The target is a ribosomal subunit interface protein from Candidatus Falkowbacteria, or possibly one domain of it: MNIQIKSENLTLTPEIKAYAKEKVNALEKYLSDTQVIDCKVKLALVTNHHQKGDICECKLVLSLPKETLVVMKAEKDIFKAIDKVKDHMARSIEKYKEMR

The starting binder is an antibody Fv: VH: EVQLVESGGGLVQPGGSLRLSCAASGYTFTSSIMNWVRQAPGKGLEWVGWIDPNNGLPTYAADFKRRFTFSLDTSKSTAYLQMNSLRAEDTAVYYCAKAGNIDDDGDASLEVWGQGTLVTVSS VL: DIQLTQSPSSLSASVGDRVTITCSASQDVYKALNWYQQKPGKAPKVLIYFASSLISGVPSRFSGSGSGTDFTLTISSLQPEDFATYYCQQNGQNSSTFGQGTKVEIK

Here is the predicted structure of the unmutated complex.
């Protein structure tokens, strides 16, 4: 799967990039019979005014035939944000396939 | 062919300021994260921080966040470390070190180091 | 900040010994962990990146393992040139940290 990864207000290190690719590529098994038109990941550091701490945000946009799936999750731990996005996207892909 | 050359070290009084330079050559300056690492005499390595060359975004270790500032001059392929409110504990050899190419998955190890520049803060 | 704790802080060993050094992180760093060798008066030299990937030109007696929070550097048969100080470094969680170092001395 061709994955485009961008960051906002966060250094996109080779190691973070490797983790995101590993988790998003793990979605391929749910897509074996489906064309993937586009796959975009955005990783961002966002200030939370209520908690006065930085929050790591992961957004995955998966463009499929006739539908675009979007999942966005936030955690203090960037690896956990990526994990949540992968797990929720897997459920979204299953729902997409059921509605066909 | 990749070279990093630090300069600007020297003797400074407590409370003083000093600017270090790291002149880079032999690679595309914007392709690798630039790190600053120090080592006090007889002590271990201490990460000071890094600067993302694509957007100038600095990241500092917590102990330096208020006193040290990173900057870049991409036209000169040079990174700067501005040190303020210096203390005796800041006496160290200061290295700049380039990480691996940002397009190389998984490798941000510090692959090329400068020779280091000594900063002495004498009370 | 993420804390890295190396064990042991120092050790004495003989040529030919198997040496194991551990590095424990206070938070998950995935595989974003590197190992460095430093000899007196020299800048550090990277041996291993991404937990287990050997840098080109580093002898195969060096190996790394681990993921998450617990990592190991192993020297399978210590050589005279391996007496040095070894550091782990993490690059996870949008930060970096060095361990305190492990000095390997001749017995």
């Amino acid at each position: 799967m061709n994955i485009q990864i961008k960051s906002e207000n966060l250094t996109l290190t080779p190691e973070i990039k490797a983790y995101a690719k590993e988790k998003v590529n793990a979605l391929e098994k749910y897509l074996s019979d489906t064309q993937v038109i586009d796959c975009k990941v955005k990783l961002a550091l966002v200030t939370n005014h209520h908690q006065k701490g930085d929050i790591c945000e992961c957004k995955l946009v998966l463009s499929l035939p006739k539908e675009t799936l979007v999942v966005m999750k936030a955690e203090k731990d960037i690896f956990k944000a990526i994990d949540k996005v992968k797990d929720h996207m897997a459920r979204s892909i299953e729902k997409y396939k059921e509605m066909r | 062919e990749v070279q990093l050359v630090e300069s600007g070290g020297g003797l400074v009084q407590p409370g003083g300021s000093l600017r270090l330079s790291c002149a880079a050559s032999g690679y595309t300056f914007t392709s690798s994260i630039m790190n600053w690492v120090r080592q006090a005499p007889g002590k271990g390595l201490e990460w000071v921080g890094w600067i993302d060359p694509n957007n100038g975004l600095p990241t500092y270790a917590a102990d330096f966040k208020r006193r040290f500032t990173f900057s870049l001059d991409t036209s000169k392929s040079t990174a700067y470390l501005q040190m303020n409110s210096l203390r005796a504990e800041d006496t160290a050899v200061y290295y700049c070190a380039k990480a691996g190419n940002i397009d190389d998955d998984g490798d941000a190890s510090l692959e090329v180091w400068g020779q280091g520049t000594l900063v002495t803060v004498s009370s | 900040d993420i804390q890295l704790t190396q064990s042991p802080s120092s050790l004495s060993a003989s040529v030919g010994d198997r040496v194991t050094i551990t590095c424990s992180a206070s938070q998950d760093v995935y595989k974003a962990l590197n190992w460095y060798q430093q000899k007196p008066g020299k800048a550090p030299k990277v041996l291993i990146y991404f937990a287990s990937s050997l840098i080109s030109g580093v002898p195969s007696r060096f190996s790394g393992s681990g993921s998450g929070t617990d990592f190991t550097l192993t020297i399978s048969s210590l050589q005279p040139e391996d007496f040095a100080t070894y550091y782990c470094q993490q690059n996870g969680q949008n930060s970096s940290t060095f361990g305190q170092g492990t000095k390997v001395e001749i017995k």

The site centers on a target helix running from P14 to E22. Beside it lie the loop from N9 to T13 and a patch around D77, I78 and F79. At the start, VH covers the loop and the beginning of the helix, while VL lies along the helix and reaches the patch.

Binder residues carry a VH or VL label and are numbered sequentially along each chain. Every structure here is modelled, and every outcome comes from comparing predicted interfaces, with nothing measured at the bench. Each candidate is made from the incumbent, the best design so far.

## Candidate 1: VH G100K

VH G100K underperforms the starting design by a wide margin in silico. This CDR-H3 glycine has no consistent contact with the target, yet with lysine the binder cannot be placed reliably. No lost contact explains that. Glycine fits tight spaces and unusual backbone angles, so a long, charged replacement may disturb the loop.

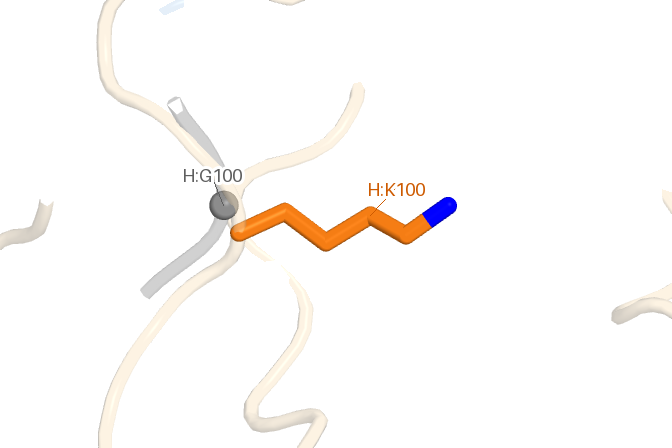
VH G100K has no target residue near enough to draw; close-ups show the old side chain in gray, the new one in orange and any target residues in blue. Here and below, any dashes link polar atoms that lie close in one sampled model; some don't hold up in repeat predictions, and the text doesn't count them.

## Candidate 2: VH L57I, VH A108D, VL Q93I

Together, VH L57I, VH A108D and VL Q93I score far below the incumbent. Beforehand, VH L57 rests against target N9 and L10, and VL Q93 hydrogen-bonds to target D77 and touches F79. VH A108 sits on target P14 and makes a backbone hydrogen bond to E15. Afterwards, no dependable arrangement emerges. An aspartate so near target E15 could be repelled, but this candidate cannot separate the three changes.

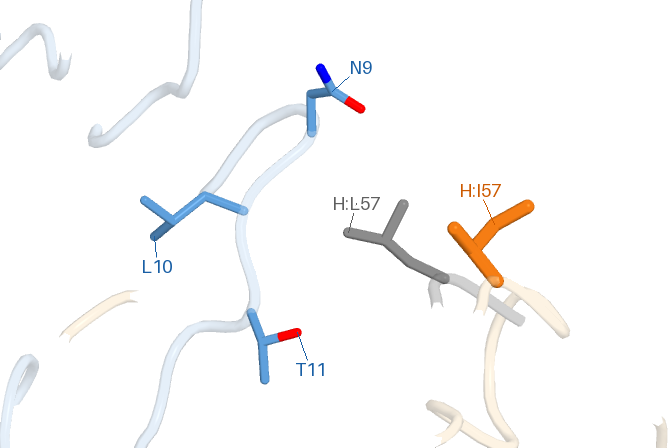
VH L57I, overlaid on the incumbent's pose, with target N9, L10 and T11.

## Candidate 3: VL F50T

VL F50T is predicted to impair binding severely. The CDR-L2 phenylalanine lies against target E15 and A18, and with threonine the binder's position becomes uncertain. A small polar side chain probably cannot cover the helix as the ring does.

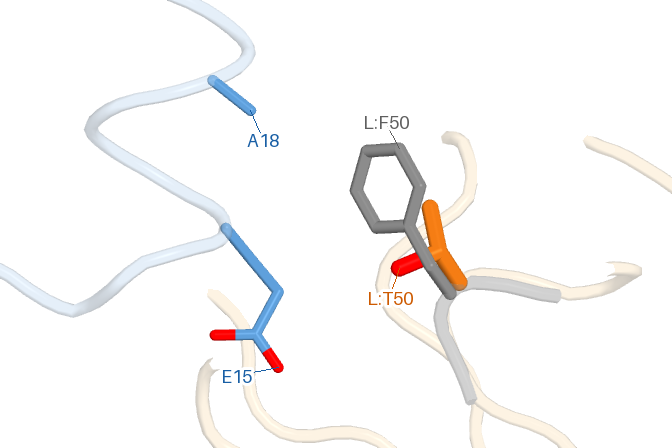
VL F50T, overlaid on the incumbent's pose, beside target E15 and A18.

## Candidate 4: VH D103W, VH D104Y, VL Y30I

Combining VH D103W, VH D104Y and VL Y30I scores about level with the incumbent, so none is kept. VL Y30 touches target A18, Y19 and F79 and hydrogen-bonds to E22, whereas isoleucine holds only the two aromatic partners. VH 103 just grazes target K17 with either side chain. VH 104 goes from brushing target P14 to a backbone hydrogen bond with K17.

The binder also shifts. VL K31 gains a salt bridge to target E22 and VH A99 meets P14, while VH W50 loses its hydrogen bond to target T11 and VH L57 leaves N9 and L10. These gains and losses may simply cancel.

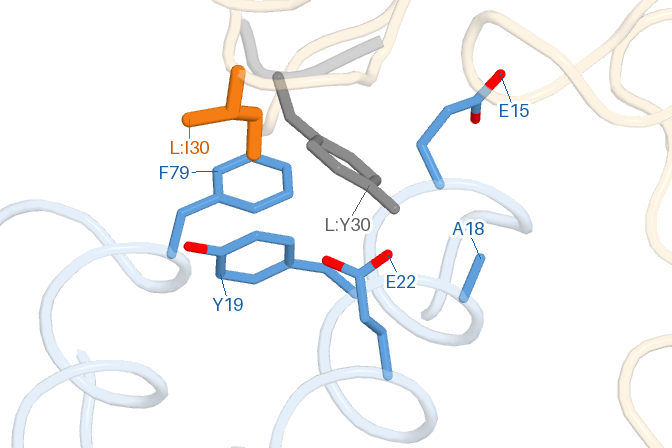
VL Y30I among target E15, A18, Y19, E22 and F79.

## Candidate 5: VH L57P, VL D28R, VL N94V

With VH L57P, VL D28R and VL N94V, the design underperforms badly in silico. In the incumbent, VH L57 and VL N94 both lean on target L10, and VL D28 skims F79. The candidate yields no trustworthy placement. Proline might distort CDR-H2, though the charge reversal or the valine could also be responsible.

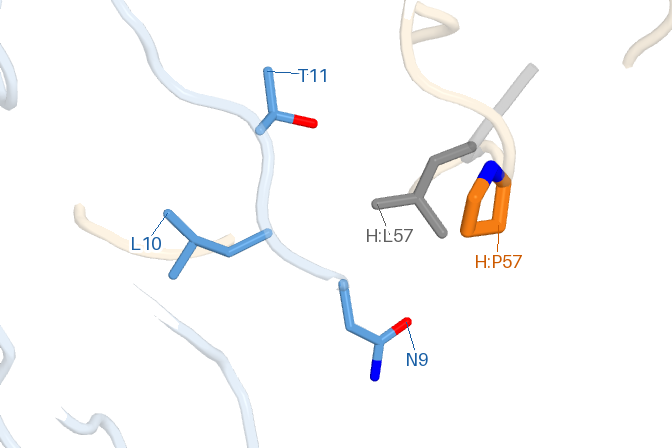
VH L57P, superimposed on the incumbent's pose, near target N9, L10 and T11.

## Candidate 6: VH G106D

VH G106D scores far below the incumbent. The glycine comes close enough to target P14 for a hydrogen bond between their backbones, while the aspartate version has no reliable docking geometry. A side chain may crowd this approach, and a negative one would be an awkward neighbor for target E15.

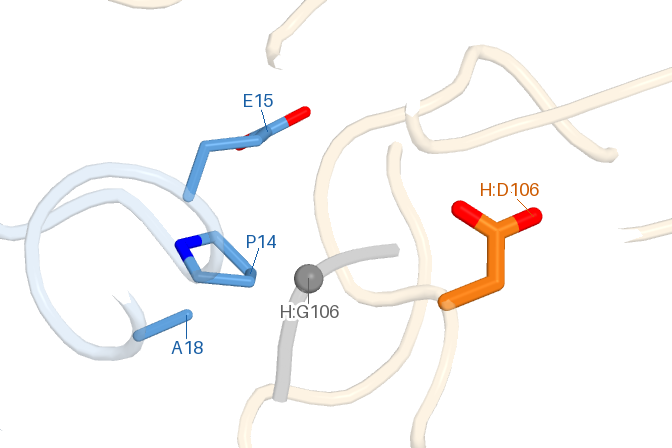
VH G106D, overlaid on the incumbent's pose, with target P14, E15 and A18.

## Candidate 7: VL F50I

VL F50I is predicted to impair binding sharply. The ring over target E15 and A18 is gone, and the complex is again poorly defined. Since hydrophobic isoleucine fares much like threonine, greasiness alone seems insufficient. Both branch close to the backbone and lack phenylalanine's reach and flat face.

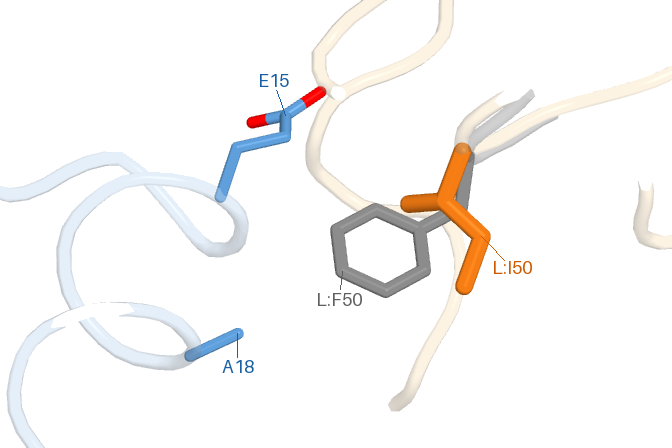
VL F50I, superimposed on the incumbent's pose, beside target E15 and A18.

## Candidate 8: VL Q93I

On its own, VL Q93I outperforms the starting design in silico and becomes the incumbent. Glutamine's hydrogen bond to target D77 and contact with F79 give way to a hydrophobic pairing with target I78.

As the binder resettles, VL Y30 takes over hydrogen bonding to target D77, VH S109 bonds to E15, and VH A99 meets P14. VH L57 leaves target N9 and L10, and VH G106 loses its backbone bond to P14. The gain may owe as much to this rearrangement as to the isoleucine's own contact.

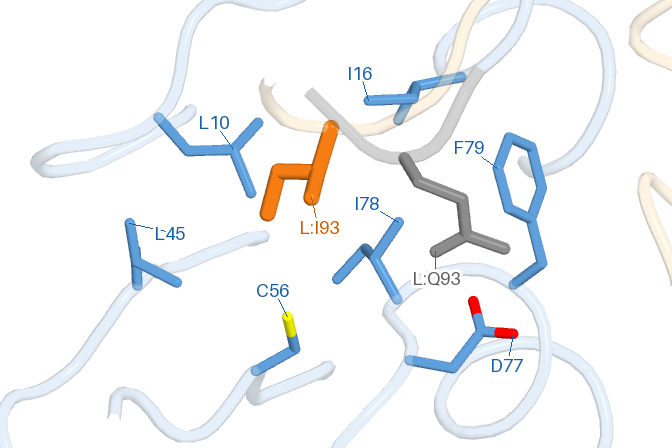
VL Q93I with target L10, I16, L45, C56, D77, I78 and F79.

## Candidate 9: VH G100K

Applied to the new incumbent, VH G100K scores far below it. The glycine still has no regular target partner, and lysine again leaves the binding mode unresolved. Seeing this in two backgrounds suggests a problem within the loop or its immediate surroundings.

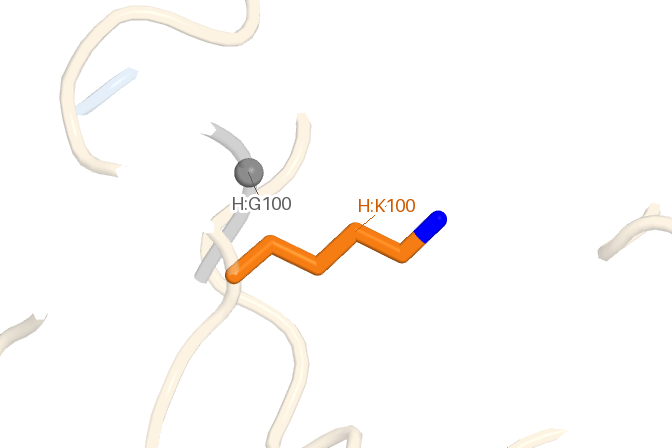
VH G100K, with no target residue close enough to show.

## Candidate 10: VH L57G, VH I102S, VL Y30F

The trio VH L57G, VH I102S and VL Y30F underperforms in silico and is dropped. VL F30 keeps target Y19 and F79 but has no hydroxyl to bond with D77. VH 102 loses its backbone hydrogen bond to target K17, and VH 57 its faint contact with T11.

Elsewhere, the salt bridge from VL K31 to target E22 disappears, as does the contact of VH I33 with T13. VL I93 now reaches target L45 and C56, and VL F50 meets E15, but this apparently does not offset the lost polar bonds.

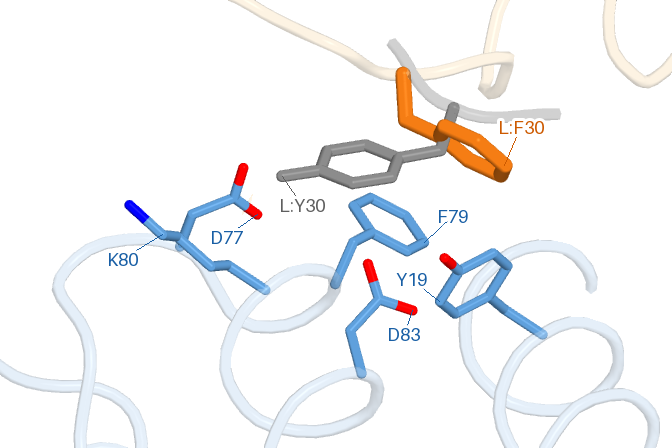
VL Y30F near target Y19, D77, F79, K80 and D83.

## Candidate 11: VL Y49F

VL Y49F is predicted to improve binding and joins VL Q93I in the incumbent. This framework tyrosine has no lasting target contact, whereas phenylalanine settles against target P14, E15 and A18. A hydroxyl is costly to bury without a partner, so removing it plausibly lets the ring approach the nonpolar proline and alanine.

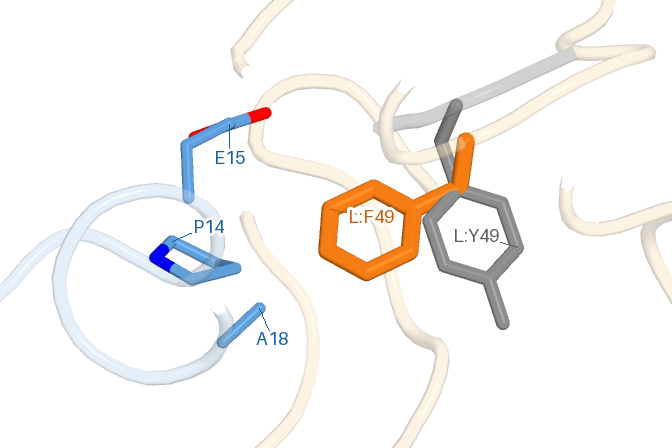
VL Y49F beside target P14, E15 and A18.

## Candidate 12: VL N91S

VL N91S scores above the incumbent and is carried forward. Asparagine both touches and hydrogen-bonds to target E15, while serine only touches it. The contacts do not explain the gain.

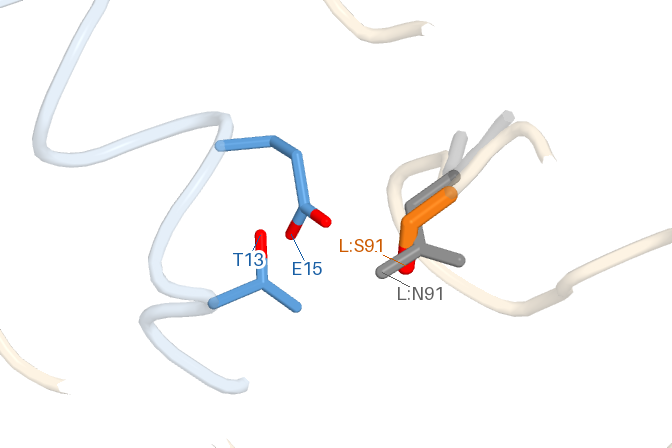
VL N91S with target T13 and E15.

## Candidate 13: VH L110K, VL S91N, VL I93Q

VH L110K, with the reversions VL S91N and VL I93Q, outperforms the incumbent in silico and replaces it. VL N91 recovers its hydrogen bond to target E15. VL 93 moves from target L10, the isoleucine's partner by this stage, to I78, where glutamine both rests and hydrogen-bonds to the backbone.

VH 110 has no persistent target contact as leucine or lysine. Along the same loop, however, VH D103 gains salt bridges to target K17 and K21, and VH I102 trades its backbone bond to K17 for close contact. The new lysine may reshape CDR-H3, but its effect cannot be separated from the reversions.

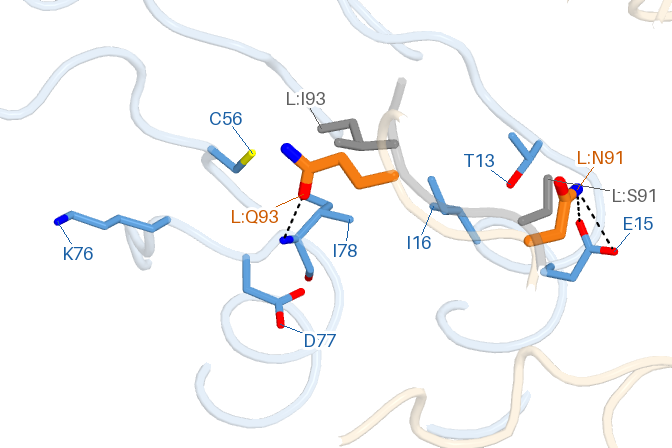
VL I93Q and VL S91N with target T13, E15, I16, C56, K76, D77 and I78.

## Candidate 14: VH G100A

VH G100A leaves predicted binding essentially unchanged, and the incumbent stays. Glycine now grazes target P14, and alanine makes fuller contact. There appears to be room for a methyl group, which fits the idea that lysine is too large or too charged here.

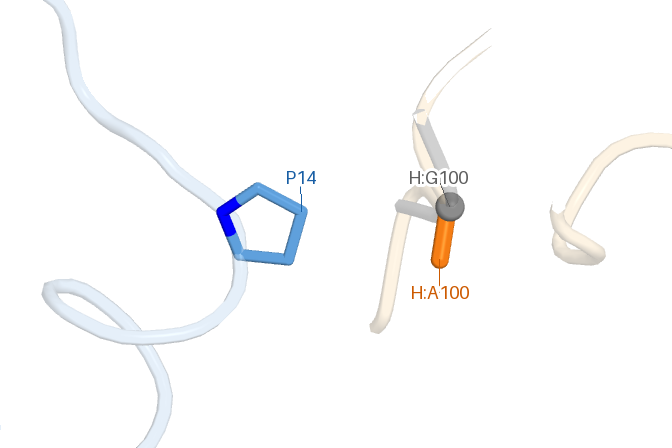
VH G100A beside target P14.

## Candidate 15: VH L57I

VH L57I scores on a par with the incumbent and is not adopted. Leucine only skims target N9 and T11, and isoleucine has no consistent contact, so little seems to be at stake at this edge.

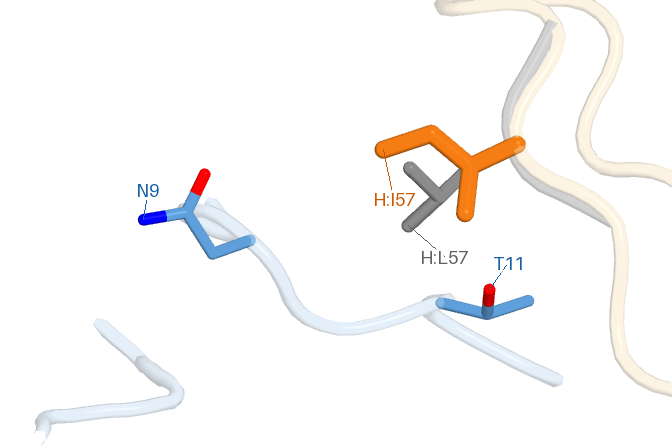
VH L57I near target N9 and T11.

## The resulting design

Candidate 13 is the best overall: VH: EVQLVESGGGLVQPGGSLRLSCAASGYTFTSSIMNWVRQAPGKGLEWVGWIDPNNGLPTYAADFKRRFTFSLDTSKSTAYLQMNSLRAEDTAVYYCAKAGNIDDDGDASKEVWGQGTLVTVSS VL: DIQLTQSPSSLSASVGDRVTITCSASQDVYKALNWYQQKPGKAPKVLIFFASSLISGVPSRFSGSGSGTDFTLTISSLQPEDFATYYCQQNGQNSSTFGQGTKVEIK

It scores far above the start, with a confidently predicted interface. After the reversions, it differs only by VL Y49F and VH L110K.

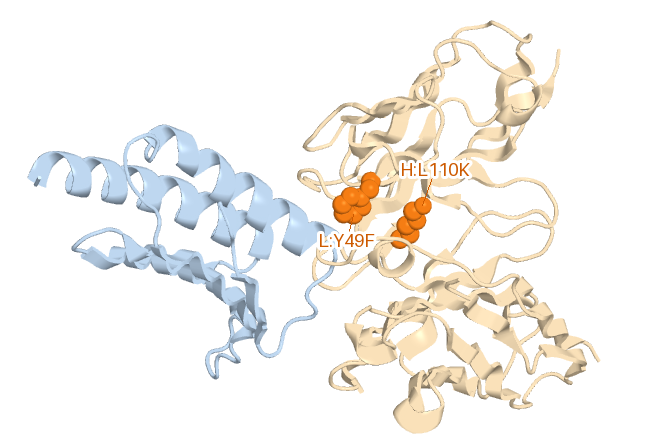
The final complex, with the target in pale blue, the binder in pale orange, and the VL Y49F and VH L110K side chains as orange spheres.

## What this target wants

The predictions favor aromatic cover for the target helix, with VL F49 over P14, E15 and A18, and VL F50 over A18, Y19 and E22. Tyrosine suits VL 30, where it meets target Y19 and F79 and hydrogen-bonds to D77. Bulky VH I33 and VH W50 cover target T11 and T13, small VH A99 fits against P14, and VH I102 lies along K17, A18 and K21.

Around this core, they favor matched polar partners: VH D103 for target K17 and K21, VH N101 for K17, VL K31 for E22, and VL N34 and VL N91 for E15. The preference at VL 91 and VL 93 seems to depend on context, since serine and isoleucine each help an earlier design.

They disfavor threonine or isoleucine at VL 50, aspartate at VH 106, and lysine at VH 100, where glycine or alanine fits. VH A108D and VH L57P also warrant caution, although each appears only alongside other changes.